Target, Streptomyces ribosomal protein L7/L12: MSDEESTDYYTLLCDDPSHEVMLVNCGPREMDVILAVRKVTGHSLWHSRVLARQAPVTLLGGLCAYRAQSAVAVLQSAGARAEWRQEPEPGEHTAPSH

Starting antibody Fv: VH: EVQLQESGPSLVKPSQTLSLTCSVTGDSGAVAILSWIRKFPGNKLEYMGYIFAVGFAIYHPSLKSRISITRDTSKNQHYLQLSSVTTEDTATYYCANYFGTYWGEGTLVTVSA VL: DIVLTQSPATLSVTPGDSVSLSCRASQSVSDDLHWYQQKSHESPRLLIKYTEFRASGIPSRFSGSGSGTDFTLSINSVETEDFGMYFCQQDNSLPRTFGGGTKLEIK

The predicted pose of the binder on its target:
Amino acid sequence: MSDEESTDYYTLLCDDPSHEVMLVNCGPREMDVILAVRKVTGHSLWHSRVLARQAPVTLLGGLCAYRAQSAVAVLQSAGARAEWRQEPEPGEHTAPSH
Amino acid sequence: EVQLQESGPSLVKPSQTLSLTCSVTGDSGAVAILSWIRKFPGNKLEYMGYIFAVGFAIYHPSLKSRISITRDTSKNQHYLQLSSVTTEDTATYYCANYFGTYWGEGTLVTVSA
Amino acid sequence: DIVLTQSPATLSVTPGDSVSLSCRASQSVSDDLHWYQQKSHESPRLLIKYTEFRASGIPSRFSGSGSGTDFTLSINSVETEDFGMYFCQQDNSLPRTFGGGTKLEIK
Repeated sequence: MSDEESTDYYTLLCDDPSHEVMLVNCGPREMDVILAVRKVTGHSLWHSRVLARQAPVTLLGGLCAYRAQSAVAVLQSAGARAEWRQEPEPGEHTAPSH
Repeated sequence: EVQLQESGPSLVKPSQTLSLTCSVTGDSGAVAILSWIRKFPGNKLEYMGYIFAVGFAIYHPSLKSRISITRDTSKNQHYLQLSSVTTEDTATYYCANYFGTYWGEGTLVTVSA
Repeated sequence: DIVLTQSPATLSVTPGDSVSLSCRASQSVSDDLHWYQQKSHESPRLLIKYTEFRASGIPSRFSGSGSGTDFTLSINSVETEDFGMYFCQQDNSLPRTFGGGTKLEIK
């Protein structure tokens, strides 16, 4: 939902919402990473735990670059290895760029 | 393990710019997002803002016109600048990571003529 | 801004007592409510994250509960090292905000 009354001034125009976020691995603080996944995805704790344990896994797509970078920074703050990349075009073979 | 240390002047005159540095040692990944928080006399805490590793920052709306949070990744340092200070900016200033698991020791800054 | 109202402002107890500290939010913060302890001349210390999860190294006598707008920090059998200030903090909405604090002091 929109945050028009909030202080989030980074909701400016997004002209390239084609980025995704991948959780590469949780590292040693799995519970902290599960909570970070919940924070960035909005999923339930249960779903976030399932996702985190599937690493390497794509958590989010359809993001502007700096939204993807922000999500990666949150995951890294929890101790995870995480990356962001341009989404593959439809029909492309998917290979990680990082 | 991460250690955070604030540094800067302890006394600033009204209308000047308050400038502080947070030095990070140890695992810099734990501070992919670095926050500045201040504690006023009377034990009121305020989140001033935070900066992502990629260099953009989010600020408290009441400070937005006066605050700048920046970083220098080559030095593992983060900076707070607060312009046009008044005596109401007297506080202990902390840097902390995003999740609040690591905090600097804090530095008292007094704004006084 | 989301206002967090902590009560009581001061709680005087004898070591061994069990206590509850209240934090009420002006609008829902979901489970994105965290608790900090701050003793004299120290930096804040994270106790409880996301309403109920103890931070690393926090003794089991600390527990958190609640949801939405009404949250509680409980301390079973207060120890002498527990005296100091306690703050709640929300991260559901920008800006992040803290409560006004509860001072836990020896009776």

The site is mostly helical. The heavy chain (HC) covers target Y10 and the stretch from Y66 to A78, while the light chain (LC) meets hydrophobic M31, L35 and L45 and charged D32, R38 and K39. Binder residues carry HC or LC, target residues have no prefix, and numbering is sequential along each chain. All structures and binding outcomes here are computed, and none has been measured.

## Design 1

HC A30->V/LC F53->P changes an alanine that grazes S77 and a ring lying against M31, L35 and L45. This variant is predicted to bind far less tightly than the starting baseline. No reliable pose emerges. Proline could cost hydrophobic contact and distort CDR-L2, though the valine may also contribute.

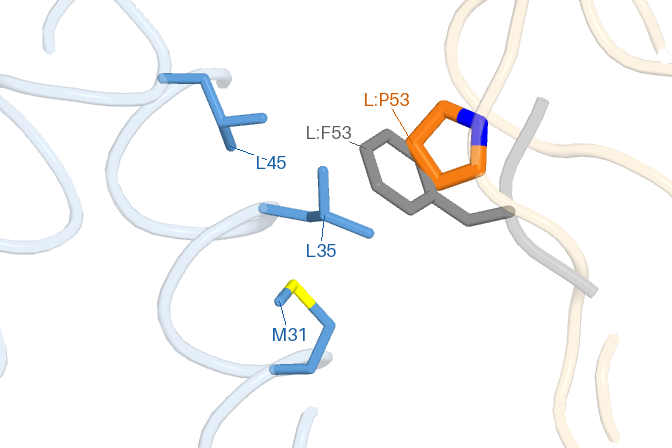
LC F53->P beside M31, L35 and L45, with the old side chain gray, the new one orange and target residues blue. In every panel, a dashed line is a polar contact in that particular model; the discussion ignores those that don't recur across predictions.

## Design 2

HC F52->V replaces a ring resting on S70 and A73. Binding is predicted to stay about the same, and the baseline stands. Valine only brushes Q69, S70 and A73, so the ring seems dispensable in this pose.

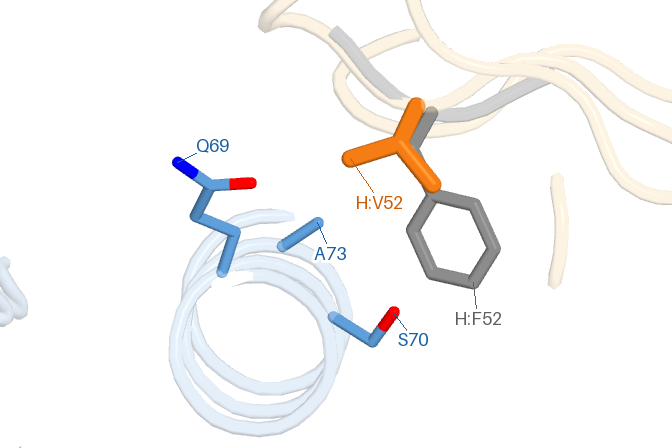
HC F52->V with Q69, S70 and A73.

## Design 3

HC F99->D changes the CDR-H3 residue covering V74, S77 and A78. With this mutation, binding is expected to be much worse. The model finds no convincing pose, probably because a largely nonpolar patch loses its cover and faces a charge that is costly to bury.

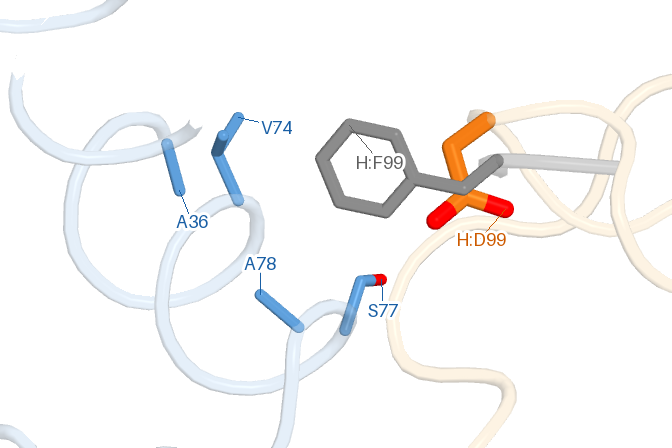
HC F99->D with A36, V74, S77 and A78.

## Design 4

In HC A30->L/LC P95->Y, the alanine skims S77 and the proline has no lasting target contact. The variant is predicted to bind more tightly, and it becomes the baseline.

HC L30 leans on R29, and LC Y95 just reaches Y10. The pose shifts: HC G55 and HC A57 form backbone-to-backbone hydrogen bonds with T7, and HC F56 meets L12. Pairing with the target's N-terminal segment plausibly helps, but neither mutation can be credited separately.

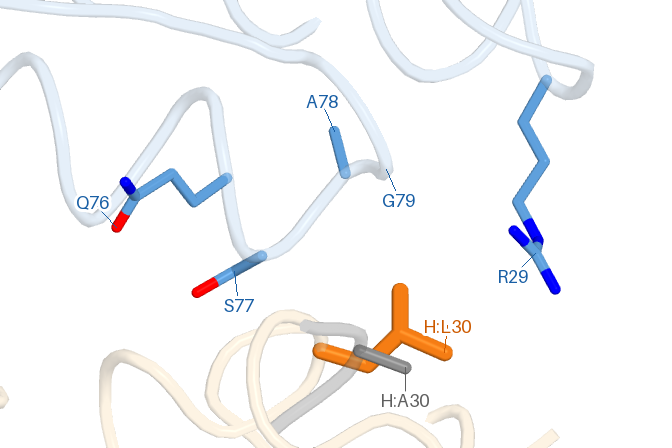
HC A30->L with R29 and Q76 through G79.

## Design 5

HC L30->A/HC G55->D removes the leucine on R29 and alters the glycine bonded to T7. The pair is predicted to weaken binding. HC A30 grazes S77 again, and HC D55 has no stable partner. As the pose moves, HC F56 trades L12 for Y10 and HC A57 loses its bonds to T7 and Y9. The pairing may need glycine's flexibility, leucine's support, or both.

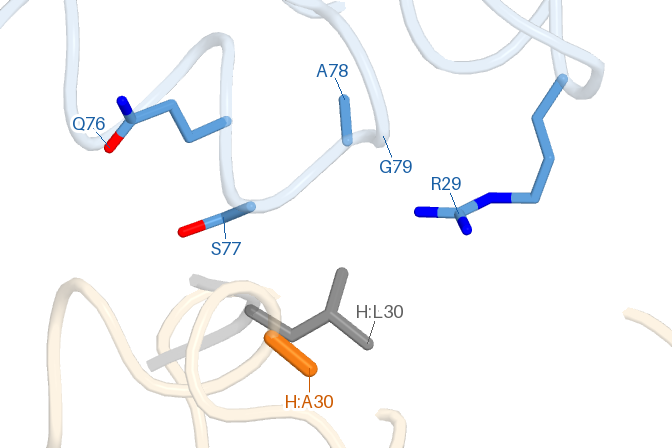
HC L30->A with R29 and Q76 through G79.

## Design 6

HC I33->T changes a side chain seated on A73 and V74. Expect far worse binding, according to the prediction. Threonine makes only glancing contact with A73 and S77, and the links from HC L30 to R29 and HC Y59 to S6 disappear. Both residues are beta-branched, so isoleucine's greater size and hydrophobicity probably matter.

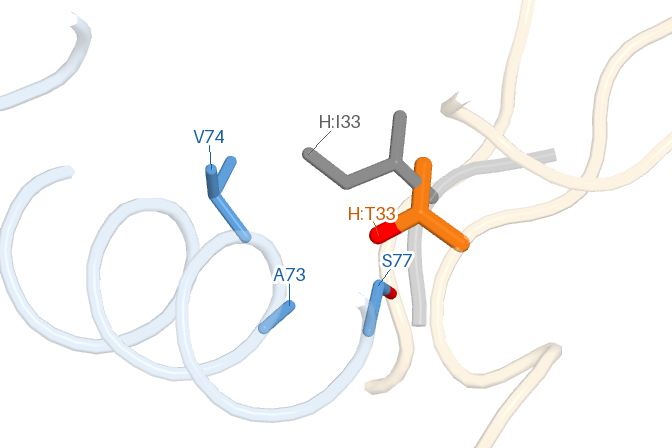
HC I33->T with A73, V74 and S77.

## Design 7

HC G29->S/HC Y98->S alters a glycine brushing Q76 and S77 and a tyrosine lying on V74. This variant is expected to bind much less tightly than the baseline. Its pose is unresolved. Uncovering V74 is a plausible cause, although CDR-H1 may also need its glycine.

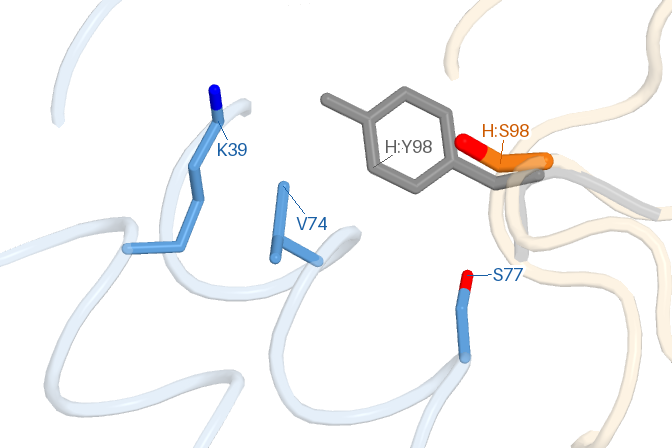
HC Y98->S, overlaid on the earlier pose, with K39, V74 and S77.

## Design 8

LC Y50->H/LC F53->V changes both CDR-L2 rings on L35, the latter also touching M31 and L45. The computation predicts sharply weaker binding. Histidine keeps the L35 contact, but valine loses hold of the target, and HC contacts with E5 and S6 vanish too. Valine is probably too short for this patch, though its effect isn't isolated.

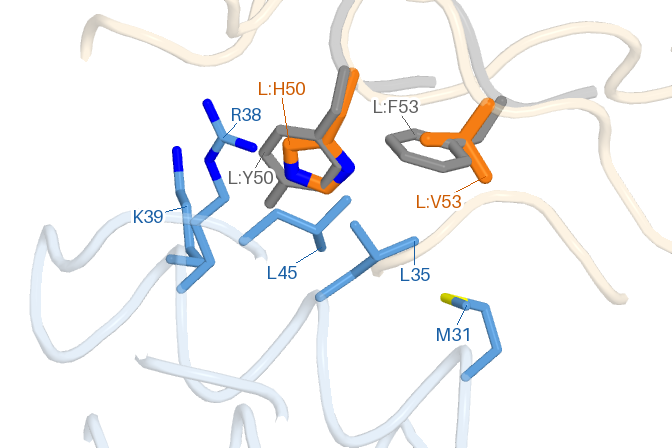
LC Y50->H/LC F53->V with M31, L35, R38, K39 and L45.

## Design 9

HC I33->K/HC A57->R replaces the isoleucine on A73 and V74 and the alanine whose backbone pairs with T7 and Y9. With both made, predicted binding is far worse. There is no dependable pose. Lysine likely suits that nonpolar spot poorly, as threonine did, and arginine might disturb the pairing.

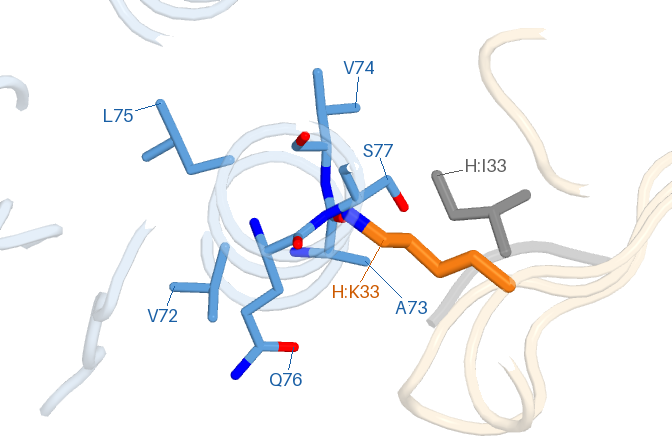
HC I33->K, overlaid on the earlier pose, with V72 through S77.

## Design 10

HC F52->K/LC D31->Q changes a ring now contacting Y9 and S70, plus the aspartate salt-bridged to R38. The variant is predicted to bind far less tightly. The model cannot place it confidently. Burying a lysine and giving up a charge pair could each be responsible.

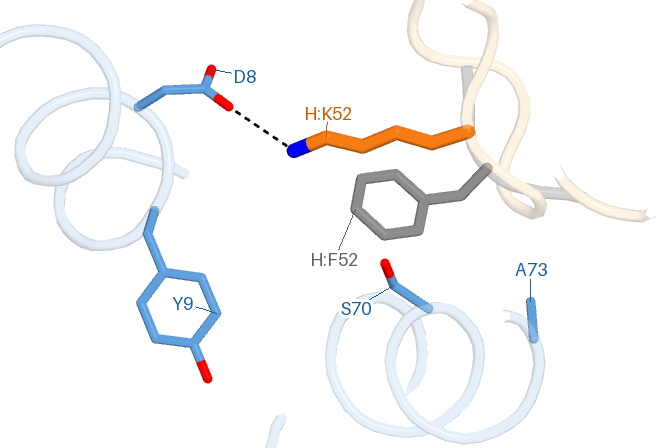
HC F52->K with D8, Y9, S70 and A73.

## Design 11

HC V54->D/HC I58->N swaps the CDR-H2 residues touching Q69 and Y9, respectively. The pair is predicted to weaken binding greatly. No trustworthy pose results, perhaps because polar groups shed water at a cost without finding partners here.

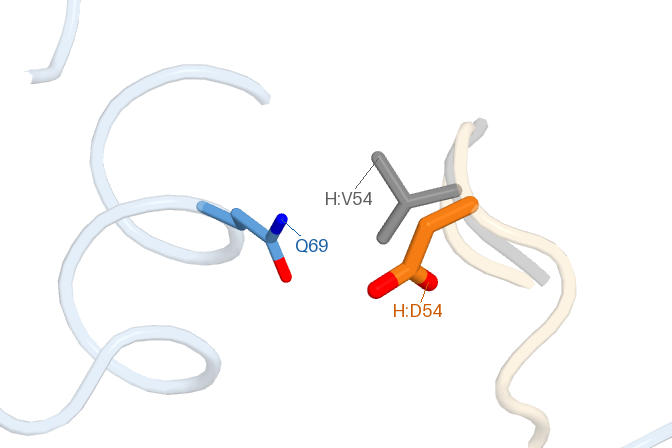
HC V54->D, overlaid on the earlier pose, with Q69.

## Design 12

HC A53->S changes a CDR-H2 residue with no persistent target contact. With it, binding is expected to be better, and this becomes the baseline. Serine also stays clear of the target, while nearby HC F56 gains contact with Q69. The hydroxyl may adjust the loop, but the contacts don't establish how.

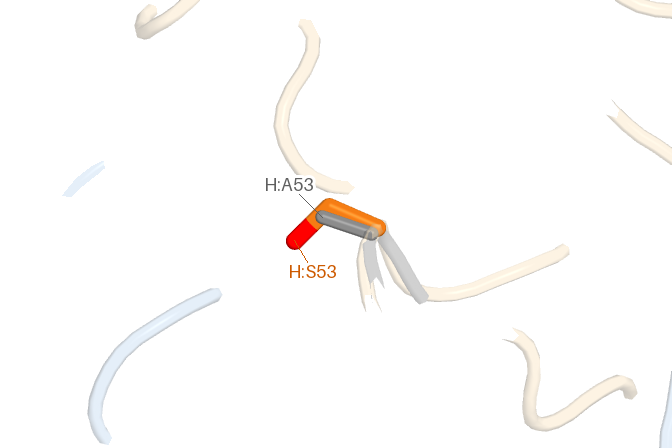
HC A53->S, with no target residue near enough to draw.

## Design 13

HC Y59->T/HC Y98->Q replaces one tyrosine hydrogen-bonded to S6 and another on V74. This variant is expected to bind much less tightly. Threonine has no regular partner, and glutamine sits against S77 instead of V74. LC D32 and LC Y50 gain packing on K39, but HC contacts with T7, Y9 and L12 are lost. Either tyrosine could be helping to hold the HC in place.

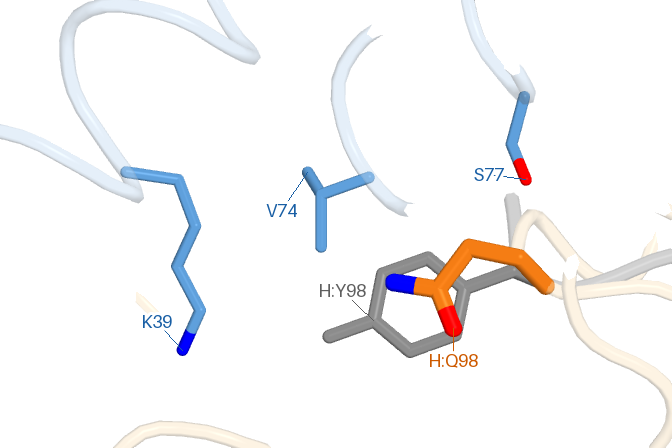
HC Y98->Q with K39, V74 and S77.

## Design 14

HC F52->V/LC F53->D removes the rings on Y9, S70 and A73 and on M31, L35 and L45, respectively. Modelled binding weakens severely. No credible pose appears. Aspartate against a hydrophobic patch is the natural suspect, but the valine was tolerated only on an older baseline.

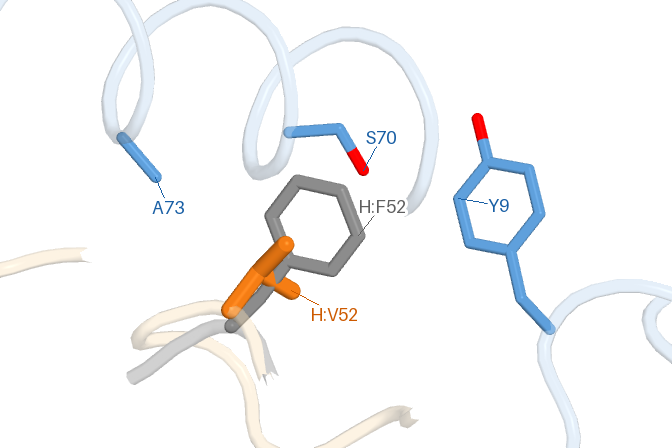
HC F52->V, overlaid on the earlier pose, with Y9, S70 and A73.

## Design 15

HC G29->I/HC F52->V changes the glycine skimming Q76 and S77 and the ring on Y9, S70 and A73. Together they are expected to make binding far worse. Isoleucine settles against Q76, while valine only grazes Q69, S70 and A73. The pose shifts, parting HC G55 from T7 and HC F56 from L12 and Q69. Isoleucine may push the binder aside, or the ring may matter more now that it reaches Y9.

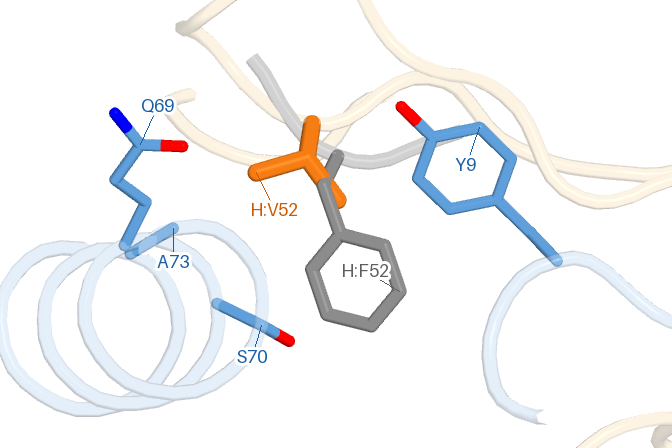
HC F52->V with Y9, Q69, S70 and A73.

## The best design

Design 12 carries HC A30->L/HC A53->S/LC P95->Y and has a confidently modelled interface, with predicted binding far better than the start.

Final sequence: VH: EVQLQESGPSLVKPSQTLSLTCSVTGDSGLVAILSWIRKFPGNKLEYMGYIFSVGFAIYHPSLKSRISITRDTSKNQHYLQLSSVTTEDTATYYCANYFGTYWGEGTLVTVSA VL: DIVLTQSPATLSVTPGDSVSLSCRASQSVSDDLHWYQQKSHESPRLLIKYTEFRASGIPSRFSGSGSGTDFTLSINSVETEDFGMYFCQQDNSLYRTFGGGTKLEIK

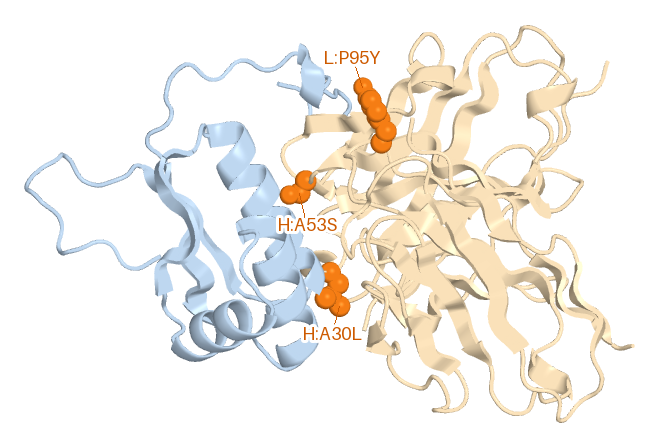
The final complex, target pale blue and binder pale orange, with side chains that differ from the start as orange spheres.

## What this target wants

The predictions favor large hydrophobic side chains over A73 to A78. HC I33 and HC F99 have the clearest support, each from a single mutation. Aromatics at HC 98, over V74, and LC 53, over M31, L35 and L45, also look valuable, though they were only changed in pairs.

They also favor CDR-H2 lying along the target's N-terminal segment, with HC G55 and HC A57 pairing through the backbone, HC Y59 bonding to S6, and nonpolar residues at HC 52, 54, 56 and 58. Keep HC L30 and LC Y95 together, along with HC S53. Retain the complementary charges too, although their individual worth is untested: LC D31 for R38, LC D32 and LC D91 for K39, and LC K49 for D32.

Avoid shrinking the main hydrophobic contacts or making them polar or charged, be wary of replacing HC G29 or HC G55, and recheck any tolerated mutation once the pose changes.